A minibinder against a Pseudomonas type VI secretion protein

The surface covered by the binder ran along a glycine-rich, partly hydrophobic helical stretch of the target, a Pseudomonas type VI secretion protein. It continued over a polar loop to an arginine near the target's C-terminus. All structures and effects on binding described here came from a prediction model, and none was measured in a laboratory.

Target sequence: MNRMSAWLLSLTAVCSAAQATSAVDAARQSLKNYGLAHCLAERFTEPSAMRQDVGHALGMYGVLGAGRYDVQQNEDTLEILHNPYTATTDYVAQAYEQASGSSKYSRDKVVLHACLEVYNSRAFDEFIQTQDRYIRPDG

Starting binder, 94 residues: DESLGLSESVRKILKSFLKDIRKNRKKYSKYSFFSFIGFDDDEDDEEILLRILRELSEFLYYDYEELKNMVKDPRNARRILSNLKDILEFYASQ

Structure prediction before any mutation:
Amino acid sequence: MNRMSAWLLSLTAVCSAAQATSAVDAARQSLKNYGLAHCLAERFTEPSAMRQDVGHALGMYGVLGAGRYDVQQNEDTLEILHNPYTATTDYVAQAYEQASGSSKYSRDKVVLHACLEVYNSRAFDEFIQTQDRYIRPDG
Amino acid sequence: DESLGLSESVRKILKSFLKDIRKNRKKYSKYSFFSFIGFDDDEDDEEILLRILRELSEFLYYDYEELKNMVKDPRNARRILSNLKDILEFYASQ
Repeated sequence: MNRMSAWLLSLTAVCSAAQATSAVDAARQSLKNYGLAHCLAERFTEPSAMRQDVGHALGMYGVLGAGRYDVQQNEDTLEILHNPYTATTDYVAQAYEQASGSSKYSRDKVVLHACLEVYNSRAFDEFIQTQDRYIRPDG
Repeated sequence: DESLGLSESVRKILKSFLKDIRKNRKKYSKYSFFSFIGFDDDEDDEEILLRILRELSEFLYYDYEELKNMVKDPRNARRILSNLKDILEFYASQ
């Protein structure tokens, strides 16, 4: 009885903690994916099936995106005070300019590589965490 | 029932969004997928919103009734409309 109870309690606790962590991780991942989609969309500007698909991804992560982040707006003036999605795309645009993926012998970055370098960076993860206070508590 | 029963907060957010669209209509019309951009100035705001949500439903392959329910919450309305405007700005700037 005690060994079975200890195992069951351990499994229950792990599942509960994983679920709570998963909700925050899901929000952060959705915001990162929005940043990546915007990075690609901004730089693959010619009409193509890929550009269309990336544009739809912007809508899926920014409009649907589990509804995880709040946009802060002045209720009287209706000025947007903070938008975590726009803050993320601004961060990515600046980080993209500093990303490796070009050399002094090449005038152009490899867009996908540079966008992924930003996406996979620890600095980007740290930036995403600065938006945590805008995550809705329960969706 | 097509009536949304929008709160005053959501109505203000919507009015501000539509004002921005109207101001930038020529710029946003470059992408014809979103026909709501051509709304008439005397058209009811809530009717325009329902059209926006139908077009988003098609664009996102997402349930229209769920979008209607989401938009009743001012926090969702801010996100949905703000990010839709950013998508329009993005395509207009290309």

At the start, the binder's helix 2 lay against target residues Gly55 to Leu64, while helix 4 reached from Asp70 at one end of the site to Arg51 at the other. Helix 1 touched the target's Leu78. A script chose the swaps, and each variant was built on and compared with the baseline, the best design up to that point.

Modeling suggested that F59K, in helix 2, gained affinity for the target. Phe59 had rested on the target's Gly55 and His56, whereas the lysine only grazed His56. Elsewhere, binder Phe33 reached target His56 and binder Leu56 reached target Val63, while several other contacts lapsed. These shifts did not clearly explain the gain. F59K was carried forward.

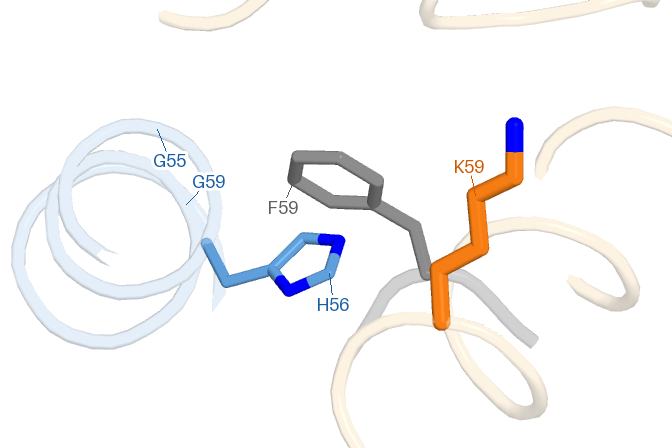
F59K beside target Gly55, His56 and Gly59, with the old side chain gray, the new one orange and target residues blue. Here and below, any dashes link polar atoms that lie close in one sampled model; the discussion ignores those that don't recur across predictions.

With Y91F installed in helix 4, the design was predicted to be a superior binder. Tyr91 had touched the target's Arg51, Gly55 and Leu58 and hydrogen-bonded to the Gly55 backbone. Without the hydroxyl, the ring kept only its Gly55 contact, but binder Lys59 and Tyr61 engaged target His56. The benefit may therefore have come from a reseating of the binder. Y91F joined the baseline.

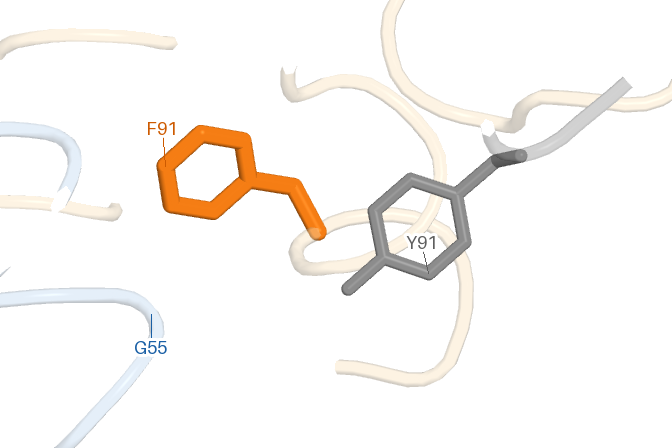
Y91F beside target Gly55, with the old binder laid onto the new pose.

When L67S and M70A in helix 3 were combined with F90H in helix 4, the baseline remained the better predicted binder. Ser67 lost a faint contact with target Leu64, and Ala70 lay against target Gly65. Phe90 had covered the target's His38, Ala41 and Leu58, while the more polar histidine touched Ala41 and Glu42. Leaving hydrophobic Leu58 may have cost something, though no swap was isolated.

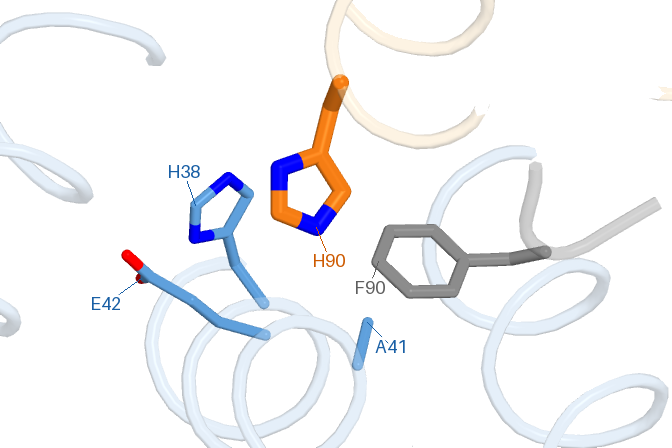
F90H beside target His38, Ala41 and Glu42, with the old binder laid onto the new pose.

Versus the baseline, R75S in helix 4 was predicted to bind worse. Arg75 had leaned on target Asp70 while sitting close to the like charge of target Arg136. Serine removed that repulsion and hydrogen-bonded to Asp70, so the contacts offered no clear reason for the decline.

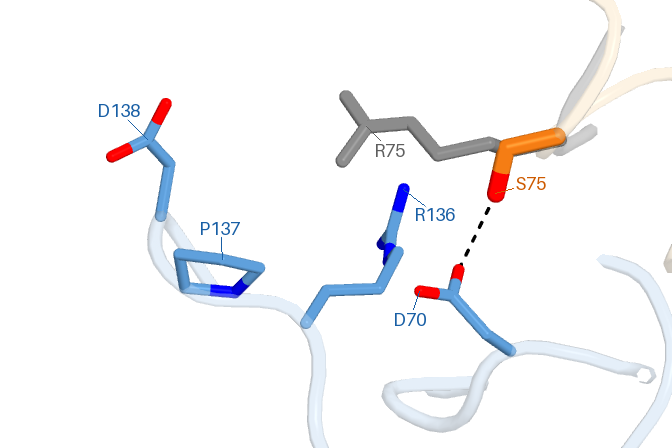
R75S beside target Asp70, Arg136, Pro137 and Asp138.

Modeling suggested a large loss of affinity upon L56Y in helix 2, Y61N in the following loop and N76R in helix 4. The original residues had touched target Val63, touched His56 and hydrogen-bonded to Arg136, respectively. The variant could not be placed on the target with confidence. An arginine facing Arg136 was one plausible liability, and extra bulk against Val63 another.

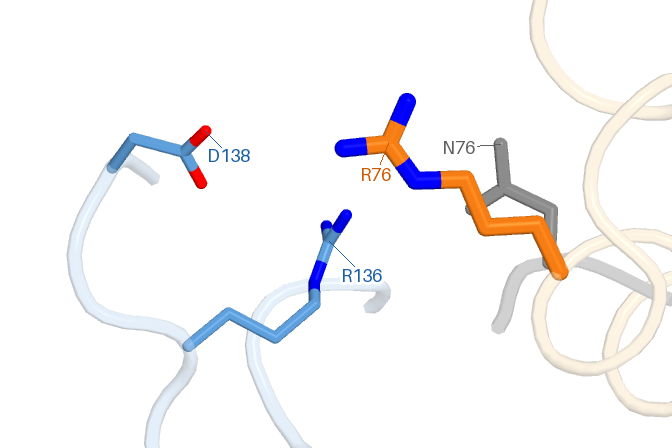
N76R beside target Arg136 and Asp138.

With S16F in helix 1 and R78T and F90R in helix 4, the design was expected to be an inferior binder. Phe16 still touched target Leu78, and Thr78 preserved the contacts with target Val71 and Gln73. Arg90 formed salt bridges to the target's Glu42 and Asp90 but left Ala41 and Leu58. The new charge pairs possibly failed to repay the lost hydrophobic cover.

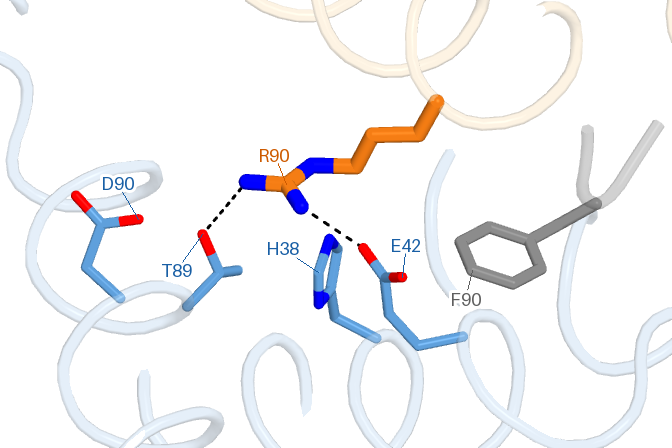
F90R beside target His38, Glu42, Thr89 and Asp90, with the old binder laid onto the new pose.

Against Y62F in the loop after helix 2, plus R78D and L84M in helix 4, the baseline was by far the better predicted binder. Phe62 spread from target Leu64 onto Gly59, Met60 and Val63, while binder Leu60 lost hold of Gly59 and Leu64. Asp78 kept target Gln73 but lost Val71, and Met84 made no lasting contact. Displacing Leu60, or bringing a negative charge toward the target's acidic loop, could each have hurt.

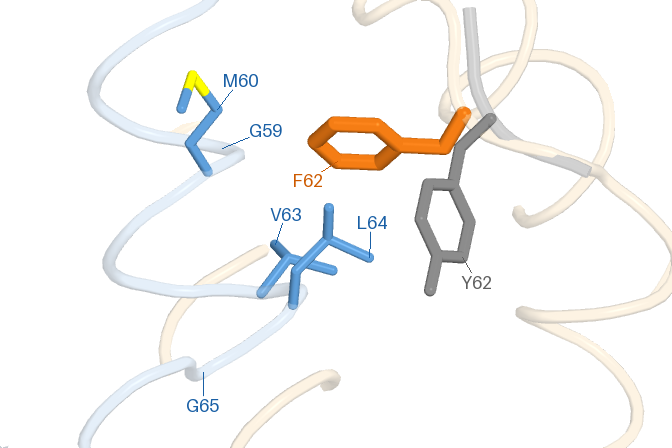
Y62F beside target Gly59, Met60, Val63, Leu64 and Gly65.

Versus the baseline, L56N in helix 2, D73P in the loop before helix 4 and F90V in helix 4 were together predicted to bind far worse. No reliable complex emerged. The swaps removed a leucine from target Val63, a salt bridge from target Arg136 and an aromatic ring from the patch around target Ala41 and Leu58. Their separate costs remained unknown.

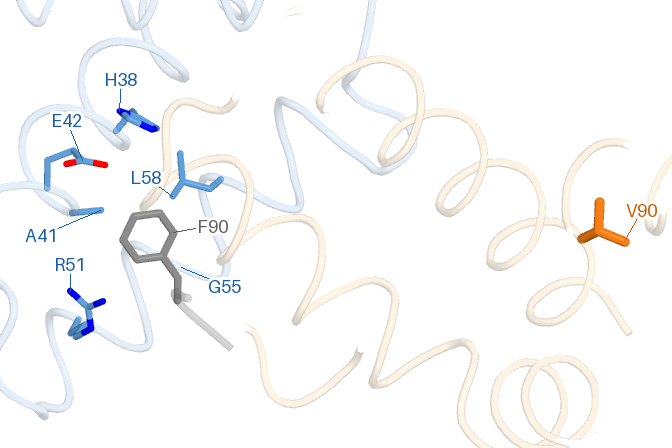
F90V near target His38, Ala41, Arg51 and Leu58, with the variant laid onto the earlier design's pose.

Modeling suggested that F33K, in a binder loop, lost affinity. Neither side chain held a stable contact with the target, so any effect was probably indirect. Binder Tyr61 gained a hydrogen bond to target Gln52, but binder Asp86 lost its bond to target Thr86 and binder Leu56 slipped off target Val63.

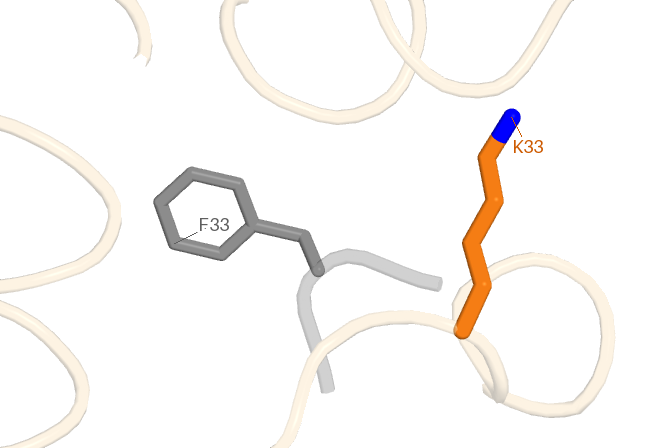
F33K, with the old binder laid onto the new pose and no target residue near enough to draw.

With F33K, K59F and R75S installed together, the design was predicted to be a superior binder. Lys33 only brushed target Gln52. The restored Phe59 lay over target Gly55 and His56 and kept the backbone hydrogen bond to His56. Ser75 now hydrogen-bonded to both target Asp70 and Arg136, and binder Arg78 gained a salt bridge to Asp70 and a bond to the target's Val71 backbone. Each swap had looked unfavorable alone, counting K59F as the reverse of F59K, so their effects apparently depended on one another. All three were carried forward.

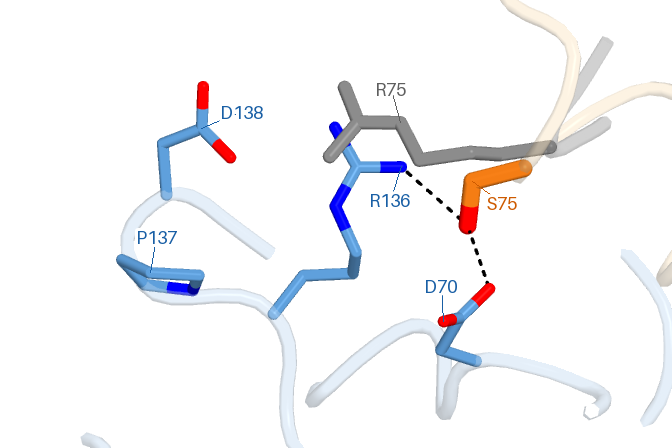
R75S beside target Asp70, Arg136, Pro137 and Asp138.

When K12H in helix 1, L60V in helix 2 and F91W in helix 4 went ahead, the baseline was predicted to be much the stronger binder. The model found no convincing arrangement for the pair. Lys12 had bonded to the target's Glu75 backbone, Leu60 had spanned target Gly59, Met60, Val63 and Leu64, and Phe91 had sat at the rim. A shorter, branched valine might not fill Leu60's site, though either of the other swaps could have contributed.

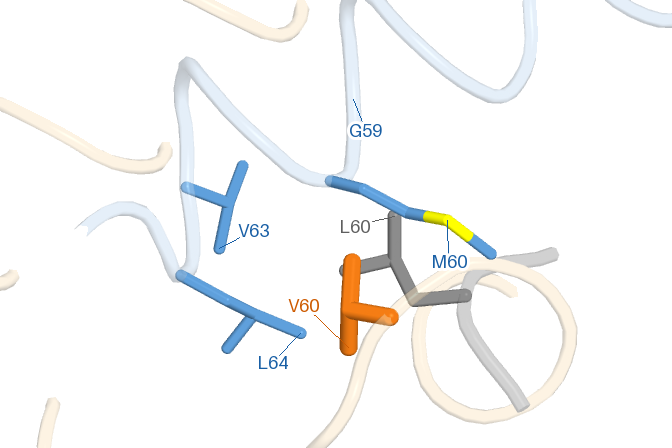
L60V beside target Gly59, Met60, Val63 and Leu64, with the variant laid onto the earlier design's pose.

Versus the baseline, the loop swap Y61K with N83S and K85F in helix 4 was computed to bind far worse. Lys61 gave up the tyrosine's contact with target Met60, and position 85 stayed clear of the target. Ser83 kept the hydrogen bond to the target's Gly62 backbone but no longer reached the target's Tyr85 or Asn83. Serine was perhaps too short to link these partners.

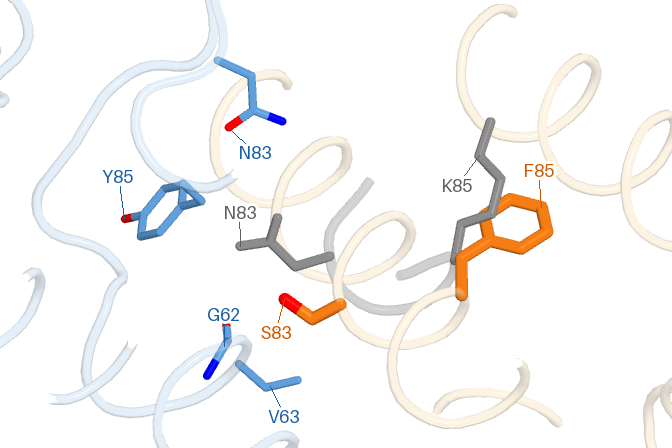
N83S and K85F near target Gly62, Val63, Asn83 and Tyr85.

Modeling suggested a steep drop in affinity upon L67Y in helix 3, the loop swap D73W and N83I in helix 4. The binder's placement became uncertain. Leu67 had been marginal to the interface, but tryptophan could not replace Asp73's salt bridge to target Arg136. Nor could isoleucine supply side-chain hydrogen bonds to target Gly62 and Asn83. Either polar loss may have mattered.

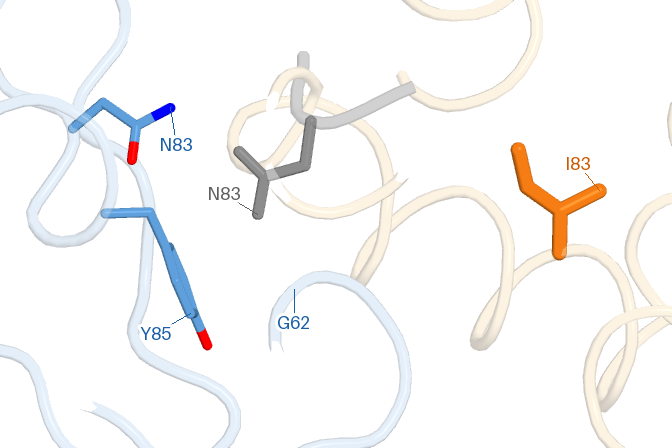
N83I beside target Gly62, Asn83 and Tyr85, with the variant laid onto the earlier design's pose.

With F59Q, D73G and F90Y installed, the design was expected to be a far inferior binder. Gln59 let go of target Gly55 and His56, and Gly73 lost the salt bridge to target Arg136. Tyr90 retained most of the phenylalanine's contacts and added a hydrogen bond to the target's Arg51 backbone. Binder Leu60 also lost most of its contacts as Tyr62 moved in, suggesting a disturbance around helix 2.

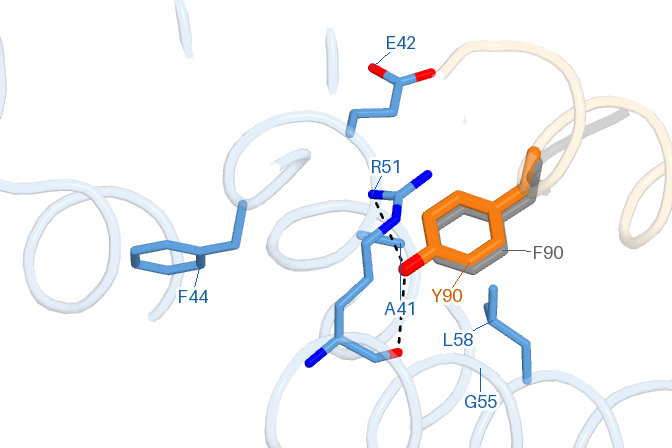
F90Y beside target Ala41, Arg51, Gly55 and Leu58.

When D1S went ahead, the baseline was roughly matched in predicted binding. Neither residue at the binder's N-terminus engaged the target, consistent with the charge there mattering little. The swap was not kept.

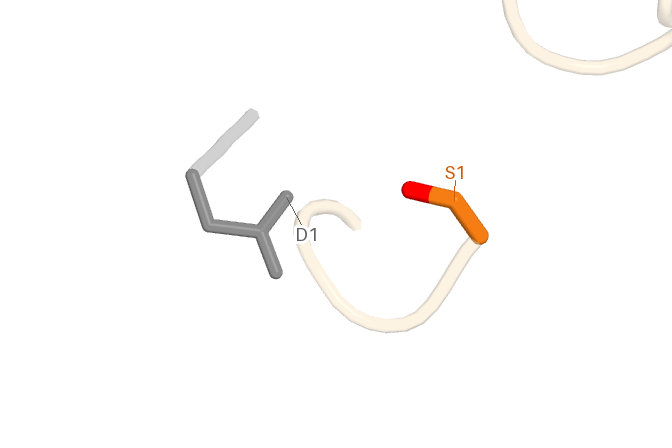
D1S, with the old binder laid onto the new pose and no target residue near enough to draw.

Versus the baseline, S75Q, N83V and F91S, all in helix 4, were predicted to bind worse. Gln75 touched target Asp70 and Arg136 without serine's hydrogen bonds, and binder Arg78 lost its salt bridge to Asp70. Val83 traded hydrogen bonds for nonpolar contact with target Tyr34, Gly62 and Val63, while Ser91 stayed at the rim. The thinner polar network was a plausible cause.

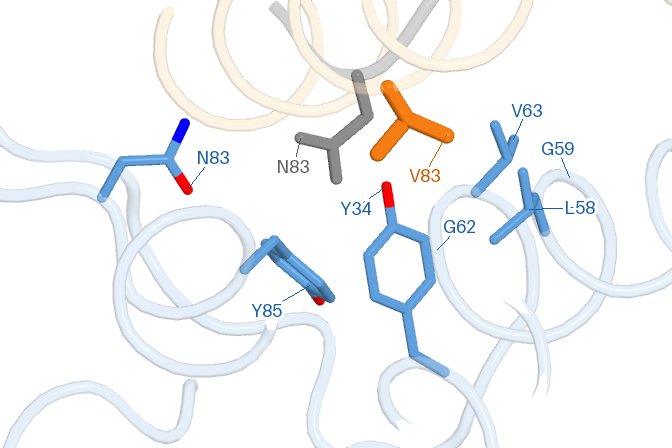
N83V near target Tyr34, Gly62, Val63, Asn83 and Tyr85.

Modeling suggested that R78N alone, in helix 4, caused a large loss of affinity. Arg78 had paired with target Asp70 and bonded to the Val71 backbone. The shorter, neutral asparagine still touched target Val71 and Gln73 and hydrogen-bonded to Gln73, but lost both of those links. In this baseline, arginine's reach and charge appeared to anchor the helix to the target's loop.

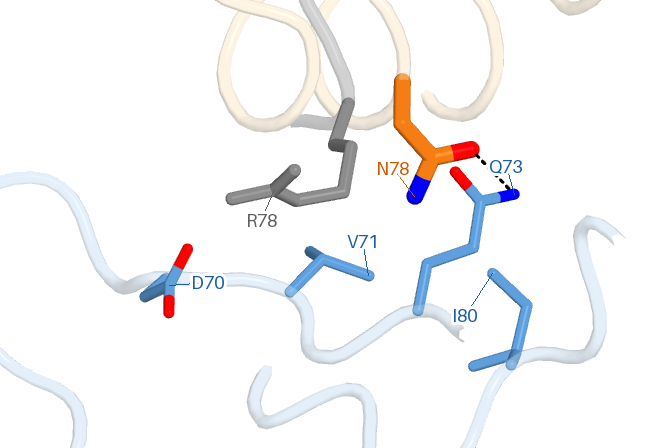
R78N beside target Asp70, Val71, Gln73 and Ile80.

With N69K installed in helix 3, the design was predicted to be an essentially equivalent binder. Neither side chain settled against the target, so the added charge had no evident partner. The baseline stayed as it was.

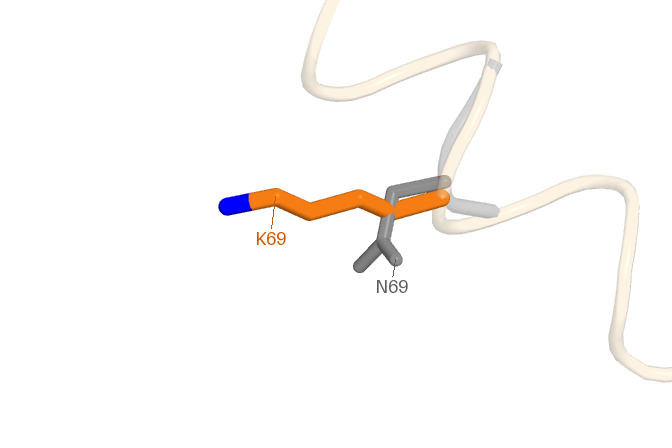
N69K, with no target residue near enough to draw.

When K12R went ahead in helix 1, the baseline was about matched in computed binding. Like lysine, arginine lay against target Leu78 and bonded to the Glu75 backbone. It also reached the target's Asp76 backbone, while binder Arg78 lost some contact with target Val71. Either long, basic side chain seemed to serve, and Lys12 stayed.

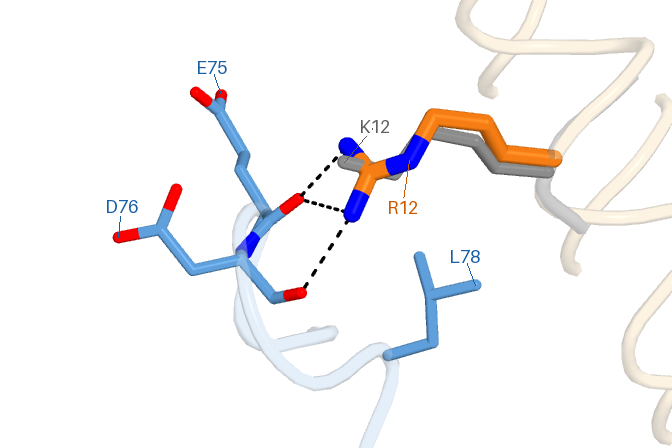
K12R beside target Glu75, Asp76 and Leu78.

The best design overall came from the combined F33K, K59F and R75S variant. It differed from the start by F33K, R75S and Y91F, with position 59 back at phenylalanine. It was predicted to bind far better than the start, through a confidently modeled interface.

Final binder: DESLGLSESVRKILKSFLKDIRKNRKKYSKYSKFSFIGFDDDEDDEEILLRILRELSEFLYYDYEELKNMVKDPSNARRILSNLKDILEFFASQ

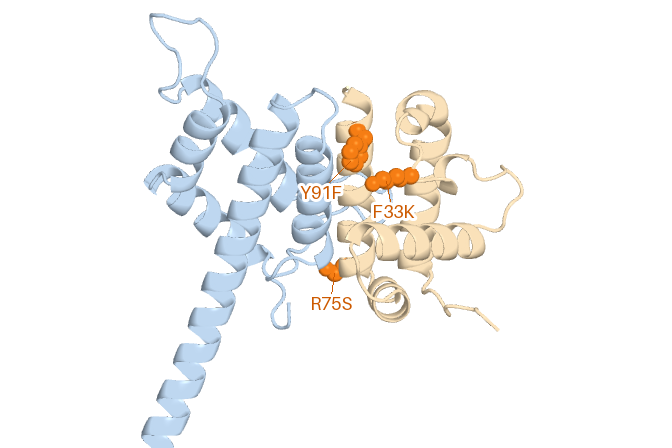
The final complex, with the target pale blue, the binder pale orange and side chains that differ from the start as orange spheres.

Taken together, the predictions favored hydrophobic cover over the target's helical surface. Binder Leu60 and Ile80 met target Val63, and binder Ile87 and Phe90 met target Leu58. Phenylalanine was preferred over tyrosine at binder position 91, while the choice between phenylalanine and lysine at 59 depended on context.

At the polar end, the predictions favored a long, positive side chain at binder position 78 for target Asp70 and an acidic one at 73 for target Arg136. Serine at 75 bridged those target residues, but was favored only alongside Lys33 and Phe59. Asparagine at binder position 83 linked the target's Gly62, Asn83 and Tyr85, and either lysine or arginine at 12 suited the target's Glu75 backbone.

The clearest change to avoid was a short, neutral replacement for Arg78. Variants that replaced binder Leu56, Leu60, Asp73, Asn83 or Phe90 also had weaker predicted binding, but each carried several swaps, so those warnings were less certain. The swaps tried at positions 1 and 69, away from the interface, made little predicted difference.